The starting design is a nanobody set against Excinuclease ABC subunit C from Roseivirga, possibly a single domain of that protein.

Target sequence: MAYGGSVYILTNKNKTTLYTGVTSDLGARLRQHRNKAFPNSFTARYNLTVLVYMEHFSSIEEAIQREKAIKAKTRANKEKLIDSVNPNWDDLANEVLNW

Starting nanobody: QVQLVESGGGLVQAGGSLRLSCAASGYIDRILIIGWFRQAPGKEREGVAAMLADGNFTLYADSVKGRFTISRDKGKNTVYLQMDSLKPEDTATYYCAARLNNGGPEPVYQWGQGTQVTVSS

This is the structural model for those sequences.
Amino acid sequence: MAYGGSVYILTNKNKTTLYTGVTSDLGARLRQHRNKAFPNSFTARYNLTVLVYMEHFSSIEEAIQREKAIKAKTRANKEKLIDSVNPNWDDLANEVLNW
Amino acid sequence: QVQLVESGGGLVQAGGSLRLSCAASGYIDRILIIGWFRQAPGKEREGVAAMLADGNFTLYADSVKGRFTISRDKGKNTVYLQMDSLKPEDTATYYCAARLNNGGPEPVYQWGQGTQVTVSS
Repeated sequence: MAYGGSVYILTNKNKTTLYTGVTSDLGARLRQHRNKAFPNSFTARYNLTVLVYMEHFSSIEEAIQREKAIKAKTRANKEKLIDSVNPNWDDLANEVLNW
Repeated sequence: QVQLVESGGGLVQAGGSLRLSCAASGYIDRILIIGWFRQAPGKEREGVAAMLADGNFTLYADSVKGRFTISRDKGKNTVYLQMDSLKPEDTATYYCAARLNNGGPEPVYQWGQGTQVTVSS
């Protein structure tokens, strides 16, 4: 019901690599990354620590479908999506974790 | 420049409800995240609830989940905090705050003047 899922996009400091993910708890997922819970993961190996996009859905199934749609976009279209809500690509992780 | 003006605070008995409003004006396109903090006397200011300016993501402090709801009125650039099942522990000055999209390494926030919420037992 209120638990749903979130779709998010991470990037590295230099903004050269994008990663799209889906999770039932974005804060917990970001804390796992910060604590190096999965040191061999793609996001850990490529230092993808900058949260540039997020979107929440009331069901995890909707979030999964949105994740698939975003992953199917070209790099240019993923950038347009990020730009539409976060034109300066500010890191939003601190607000998710500490608001 | 962005201006934030809160309203809707007051005195309410425990178990009651209040709705706070935050009217945003000025260069509101710079707002990336908008929401509410609170500060009780002698305590650190703490986050209560926030939303992305486009409305597609919300955050809540654990202490208020299920009792408070953040929402917006797109036509009036107004963000609301519906506060239900209020407890004496919710007594605080409530501040509207906006995280601006500034492009730098440190976030820049704009703050409202605050509105007092007092919950009597």

Residues are numbered sequentially along each chain, without an antibody numbering scheme. All structures and effects on binding here are computational calls from a prediction model, not measurements.

The nanobody's CDR1 lies on the target's N86, L92 and E95, while CDR2 meets the strand from M54 to H56. CDR3 follows the target loop from N86 to D91 and also reaches E95. The target's last residue, W99, rests among framework and CDR residues. Mutations always refer to the binder, and the starting design is the first running best.

## Trial 1: R99Y

Binder R99, in CDR3, forms a salt bridge with target E95, packs against D90 and hydrogen-bonds to the D91 backbone. Tyrosine here is far inferior by the score, and the model cannot place the binder reliably. This acidic patch probably needs arginine's positive charge.

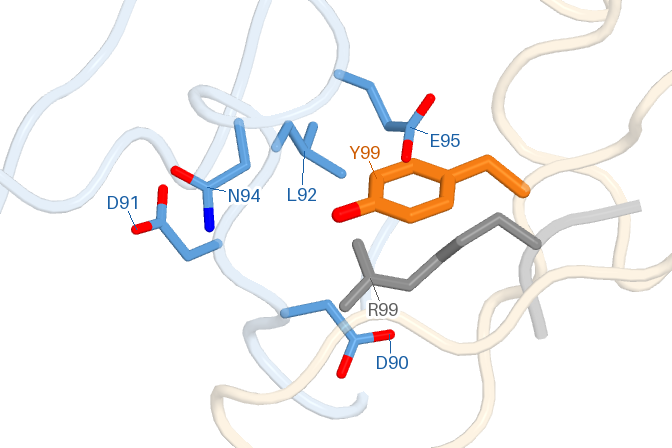
R99Y near target D90, D91 and E95, with the old side chain gray, the new one orange and target residues blue. Only one of the repeated predictions is pictured each time, with dashes for its possible hydrogen bonds; some don't hold up in repeat predictions, and the text doesn't count them.

## Trial 2: I33R and Y109F

Binder I33 in CDR1 and Y109 in CDR3 both touch target W99 and E95, the tyrosine hydrogen-bonding to E95. The pair is computed to be strongly unfavorable, leaving the pose uncertain. Either a charge in a largely nonpolar spot or the missing hydroxyl could be responsible.

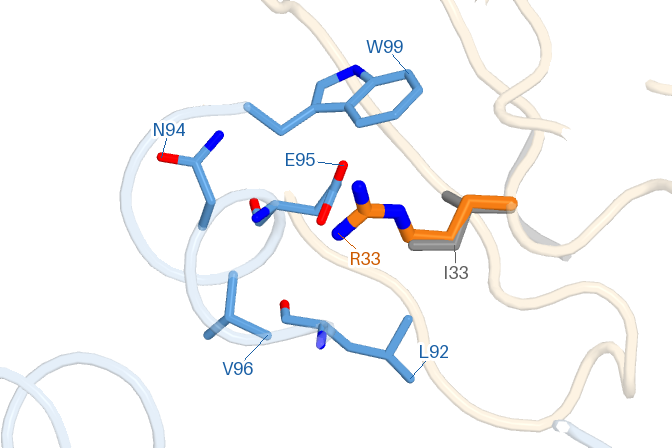
I33R overlaid on the earlier pose, with target L92, E95 and W99.

## Trial 3: Y109E

Now Y109 alone changes, giving up the ring that meets target W99 and the hydroxyl that bonds to E95. By the score, the variant is much inferior. No dependable pose emerges, plausibly because the new glutamate repels E95.

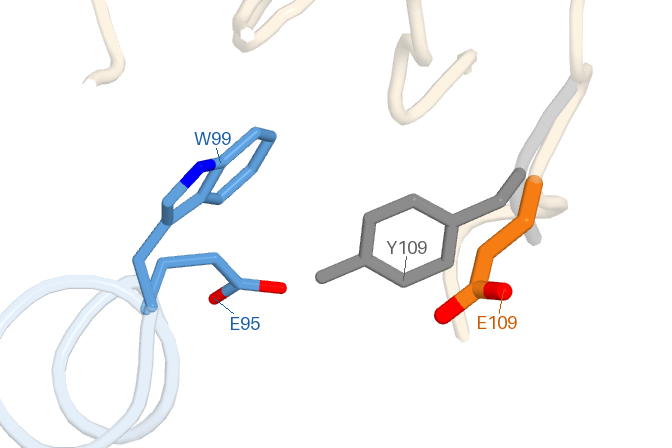
Y109E overlaid on the earlier pose, with target E95 and W99.

## Trial 4: L32Y

Binder L32, in CDR1, sits against target N86 and L92. Tyrosine is computed to be highly unfavorable and yields no trustworthy complex. The space may suit a compact aliphatic side chain better than a long ring.

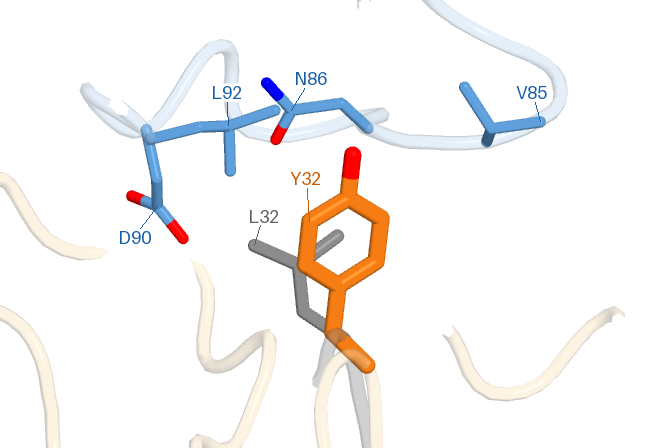
L32Y beside target V85, N86, D90 and L92.

## Trial 5: L59P and L100A

Binder L59 in CDR2 rests on target V96, while L100 in CDR3 only grazes D90. The double mutant is far inferior by the score, with its placement unresolved. Proline could distort the binder's backbone, though the alanine may contribute too.

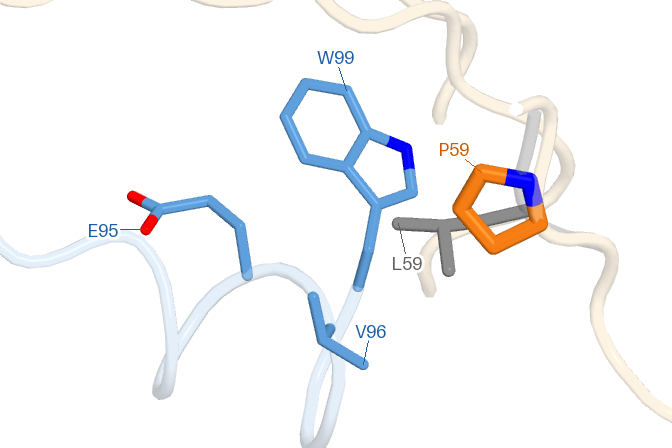
L59P overlaid on the earlier pose, with target E95, V96 and W99.

## Trial 6: L32R and N56Y

Binder L32 contacts target N86 and L92, and N56 in CDR2 shares a backbone hydrogen bond with target H56. Together the mutations are computed to be very unfavorable, and the model settles on no convincing pose. A poor fit for longer side chains at position 32 would agree with trial 4, but N56Y is not tested separately.

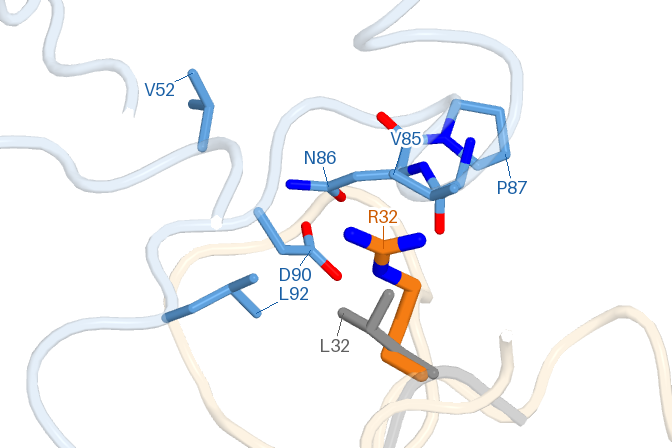
L32R overlaid on the earlier pose, with target V85, N86 and L92.

## Trial 7: G35Y

Binder G35, in CDR1, lies at the edge of contact with target W99. Adding a ring proves greatly inferior by the score. The tyrosine hydrogen-bonds to target E95 and packs on W99, but W99 loses binder I33, F37 and its hydrogen bond to the W36 backbone. New contacts can cost more than they bring: the ring apparently pushes W99 out of its seat.

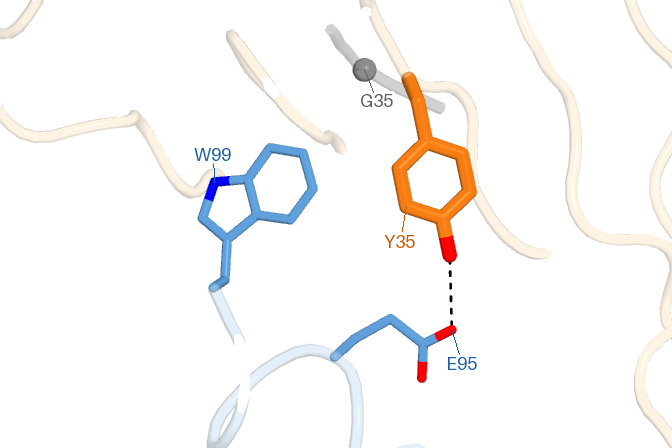
G35Y with target E95 and W99.

## Trial 8: D54N and N56R

In CDR2, binder D54 touches target V85, and N56 pairs its backbone with target H56. This combination is computed to be favorable and becomes the running best, so both mutations carry forward. N54 adds a hydrogen bond to target Y53. R56 keeps the backbone pairing and forms a salt bridge with target E55, despite the positive R66 nearby. Making the binder less negative near E55 may help, but neither mutation can take sole credit.

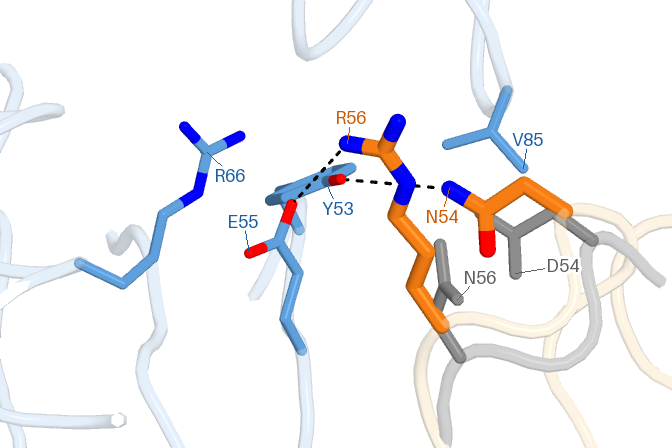
D54N and N56R with target Y53, E55, R66 and V85.

## Trial 9: F57L and N101L

Binder F57 in CDR2 spans target L26, M54, E55, H56 and V96. N101 in CDR3 hydrogen-bonds to target N86 and N88 and lies against P87. The leucine pair is inferior by a wide margin in the score. L57 retains only M54, and L101 only P87. Lost aromatic coverage and lost hydrogen bonds are both likely costs.

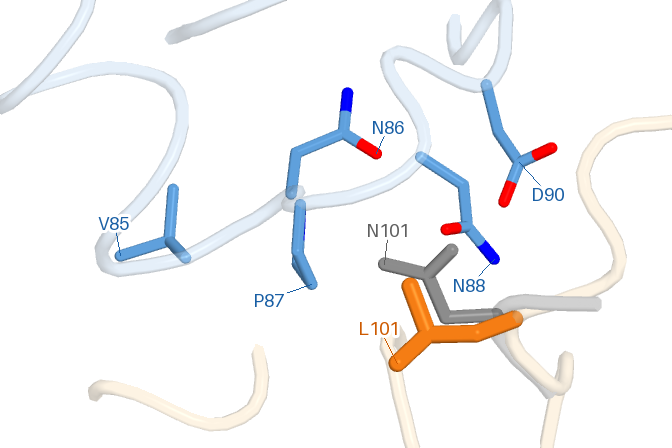
N101L with target N86, P87, N88 and D90.

## Trial 10: R56K

Binder R56 makes the salt bridge to target E55 and the backbone bond to H56. Lysine is about equal by the score, so arginine stays. K56 keeps the backbone bond and still packs on E55 without the salt bridge, suggesting that this particular ion pair is dispensable.

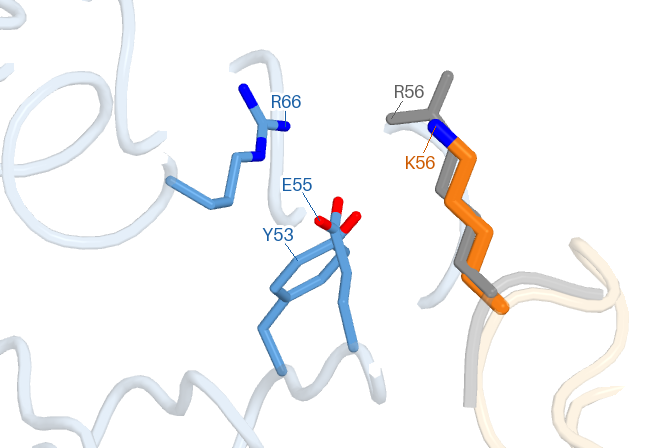
R56K with target Y53, E55 and R66.

## Trial 11: I34Y and L52P

Binder I34 in CDR1 just brushes target W99, whereas L52 in CDR2 packs against M54 and V85. The computed effect is heavily unfavorable. Y34 remains peripheral, P52 holds no stable contact, and the binder shifts, taking L32 and I33 off target L92. Losing leucine's hydrophobic packing is a plausible cause, though the tyrosine could also disturb the fold.

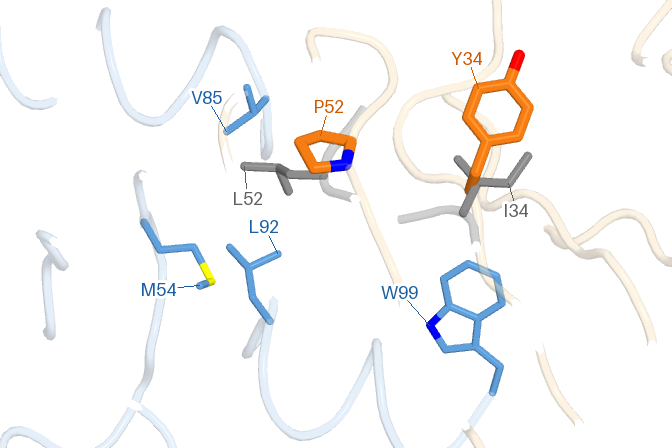
L52P and I34Y with target M54, V85, L92 and W99.

## Trial 12: L59Y

In the running best, binder L59 touches target V96 and W99. Tyrosine is computed to be roughly neutral and is not kept. It holds W99 but leaves V96, so this position seems to tolerate different large side chains.

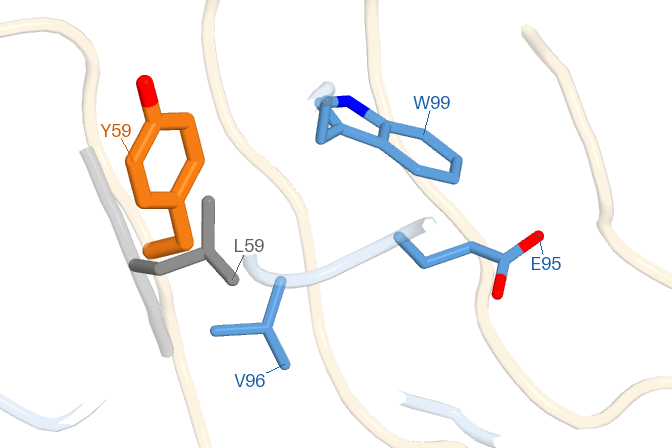
L59Y with target E95, V96 and W99.

## Trial 13: T58S

Binder T58, in CDR2, has only a glancing contact with target H56. The score is essentially unchanged with serine, and threonine remains. S58 makes no lasting target contact, as fits a position on the margin of the interface.

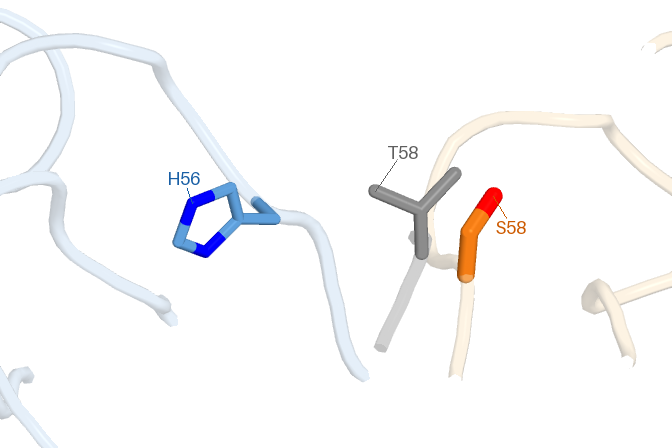
T58S beside target H56.

## Trial 14: G35D and L100Y

Binder G35 and L100 only skim target W99 and D90, respectively. The variant comes out far inferior by the score. D35 hydrogen-bonds to W99 but brings a negative charge close to target E95, while Y100 still hardly reaches D90. Repulsion or crowding at position 35 is a reasonable suspect, although its effect is not isolated.

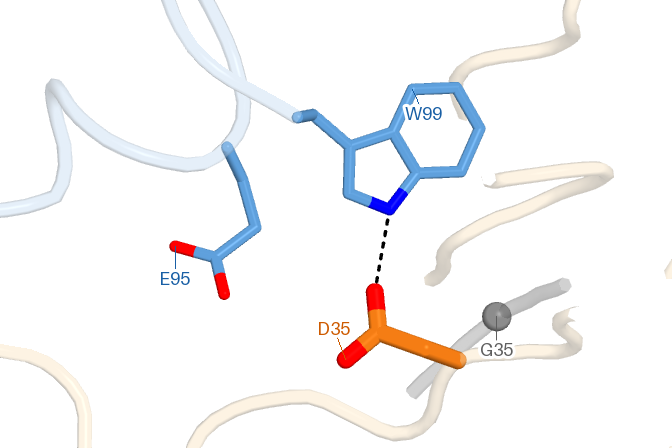
G35D with target E95 and W99.

## Trial 15: I33L

Binder I33 now lies against target L92, E95 and W99. Its isomer leucine is superior by the score, and this variant becomes the running best. L33 touches the same residues, so the contacts do not readily explain the gain. Moving the branch away from the backbone may allow a more comfortable fit.

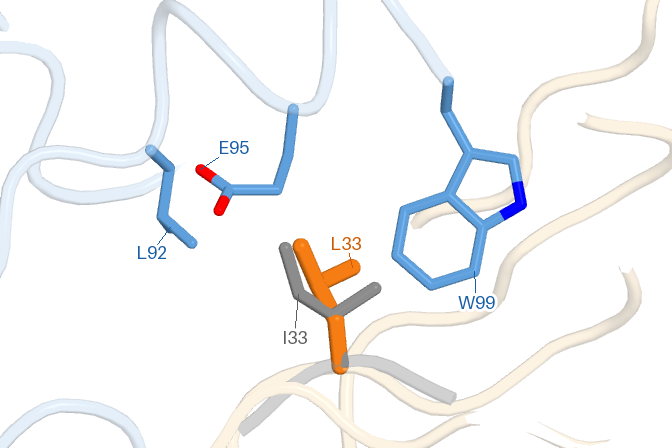
I33L with target L92, E95 and W99.

## Trial 16: L33P

Binder L33 packs against target L92, E95 and W99. Proline in its place is computed to be sharply unfavorable. The pose moves, P33 and L32 both lose target L92, and the binder's W36 backbone releases W99. Proline's short reach and restricted backbone probably reshape CDR1.

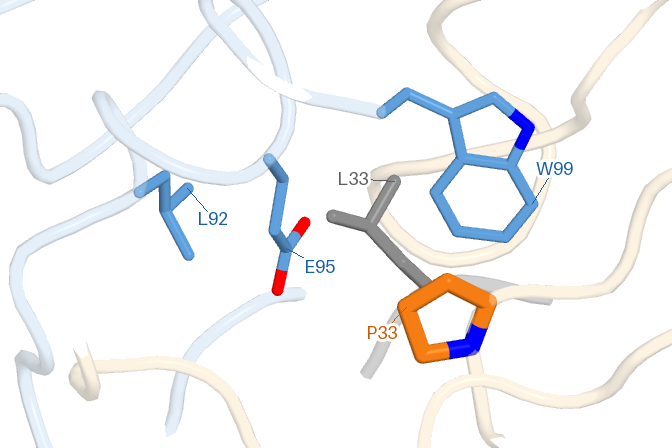
L33P with target L92, E95 and W99.

## Trial 17: L33N and A50G

Binder L33 and A50, the latter in CDR2, both support target W99, with L33 also meeting L92 and E95. The result is far inferior by the score, and no reliable pose is found. Both mutations remove nonpolar surface around W99, so either could account for the loss.

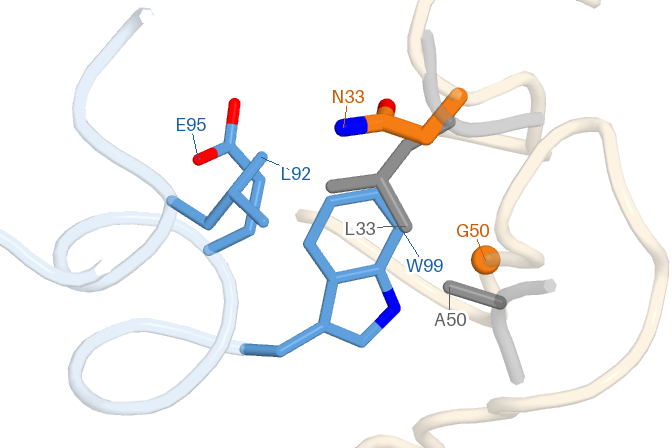
L33N and A50G with target L92, E95 and W99.

## What this target wants

The overall best design comes from trial 15 and carries I33L, D54N and N56R. It is far superior to the start by the score, and its interface is predicted with confidence.

Final nanobody: QVQLVESGGGLVQAGGSLRLSCAASGYIDRILLIGWFRQAPGKEREGVAAMLANGRFTLYADSVKGRFTISRDKGKNTVYLQMDSLKPEDTATYYCAARLNNGGPEPVYQWGQGTQVTVSS

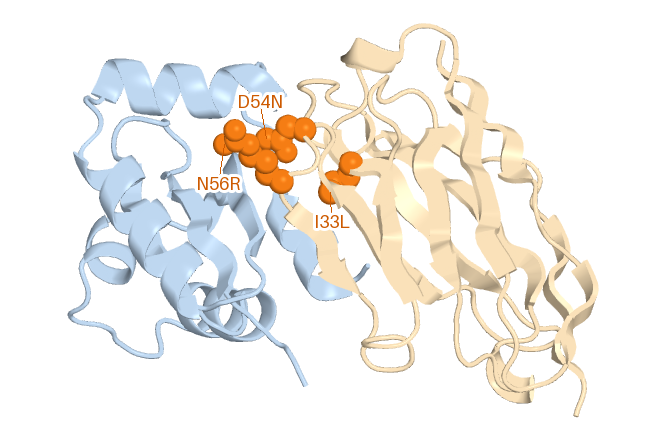
The final complex, with the target pale blue, the binder pale orange and side chains that differ from the start as orange spheres.

The predictions favor a snug, mostly nonpolar seat for target W99, formed by binder L33, F37, A50 and L59, with backbone hydrogen bonds from W36 and A49. Leucine is preferred at binder position 33, and glycine at 35 appears to leave needed room. Binder L32 suits the neighboring target L92.

Around the acidic target residues D90 and E95, the predictions favor keeping binder R99 and Y109. The best design also keeps N101 hydrogen-bonded to the target loop, and L52 and F57 over target M54, though these were changed only in pairs. The computed preference near target Y53 and E55 is for binder N54 together with arginine or lysine at 56. Binder position 58 tolerates serine, and 59 tolerates tyrosine.

The changes to avoid, on these predictions, are extra bulk at binder positions 32 and 35, negative charge near target E95, prolines in the contacting CDR segments, and loss of the nonpolar packing around target W99.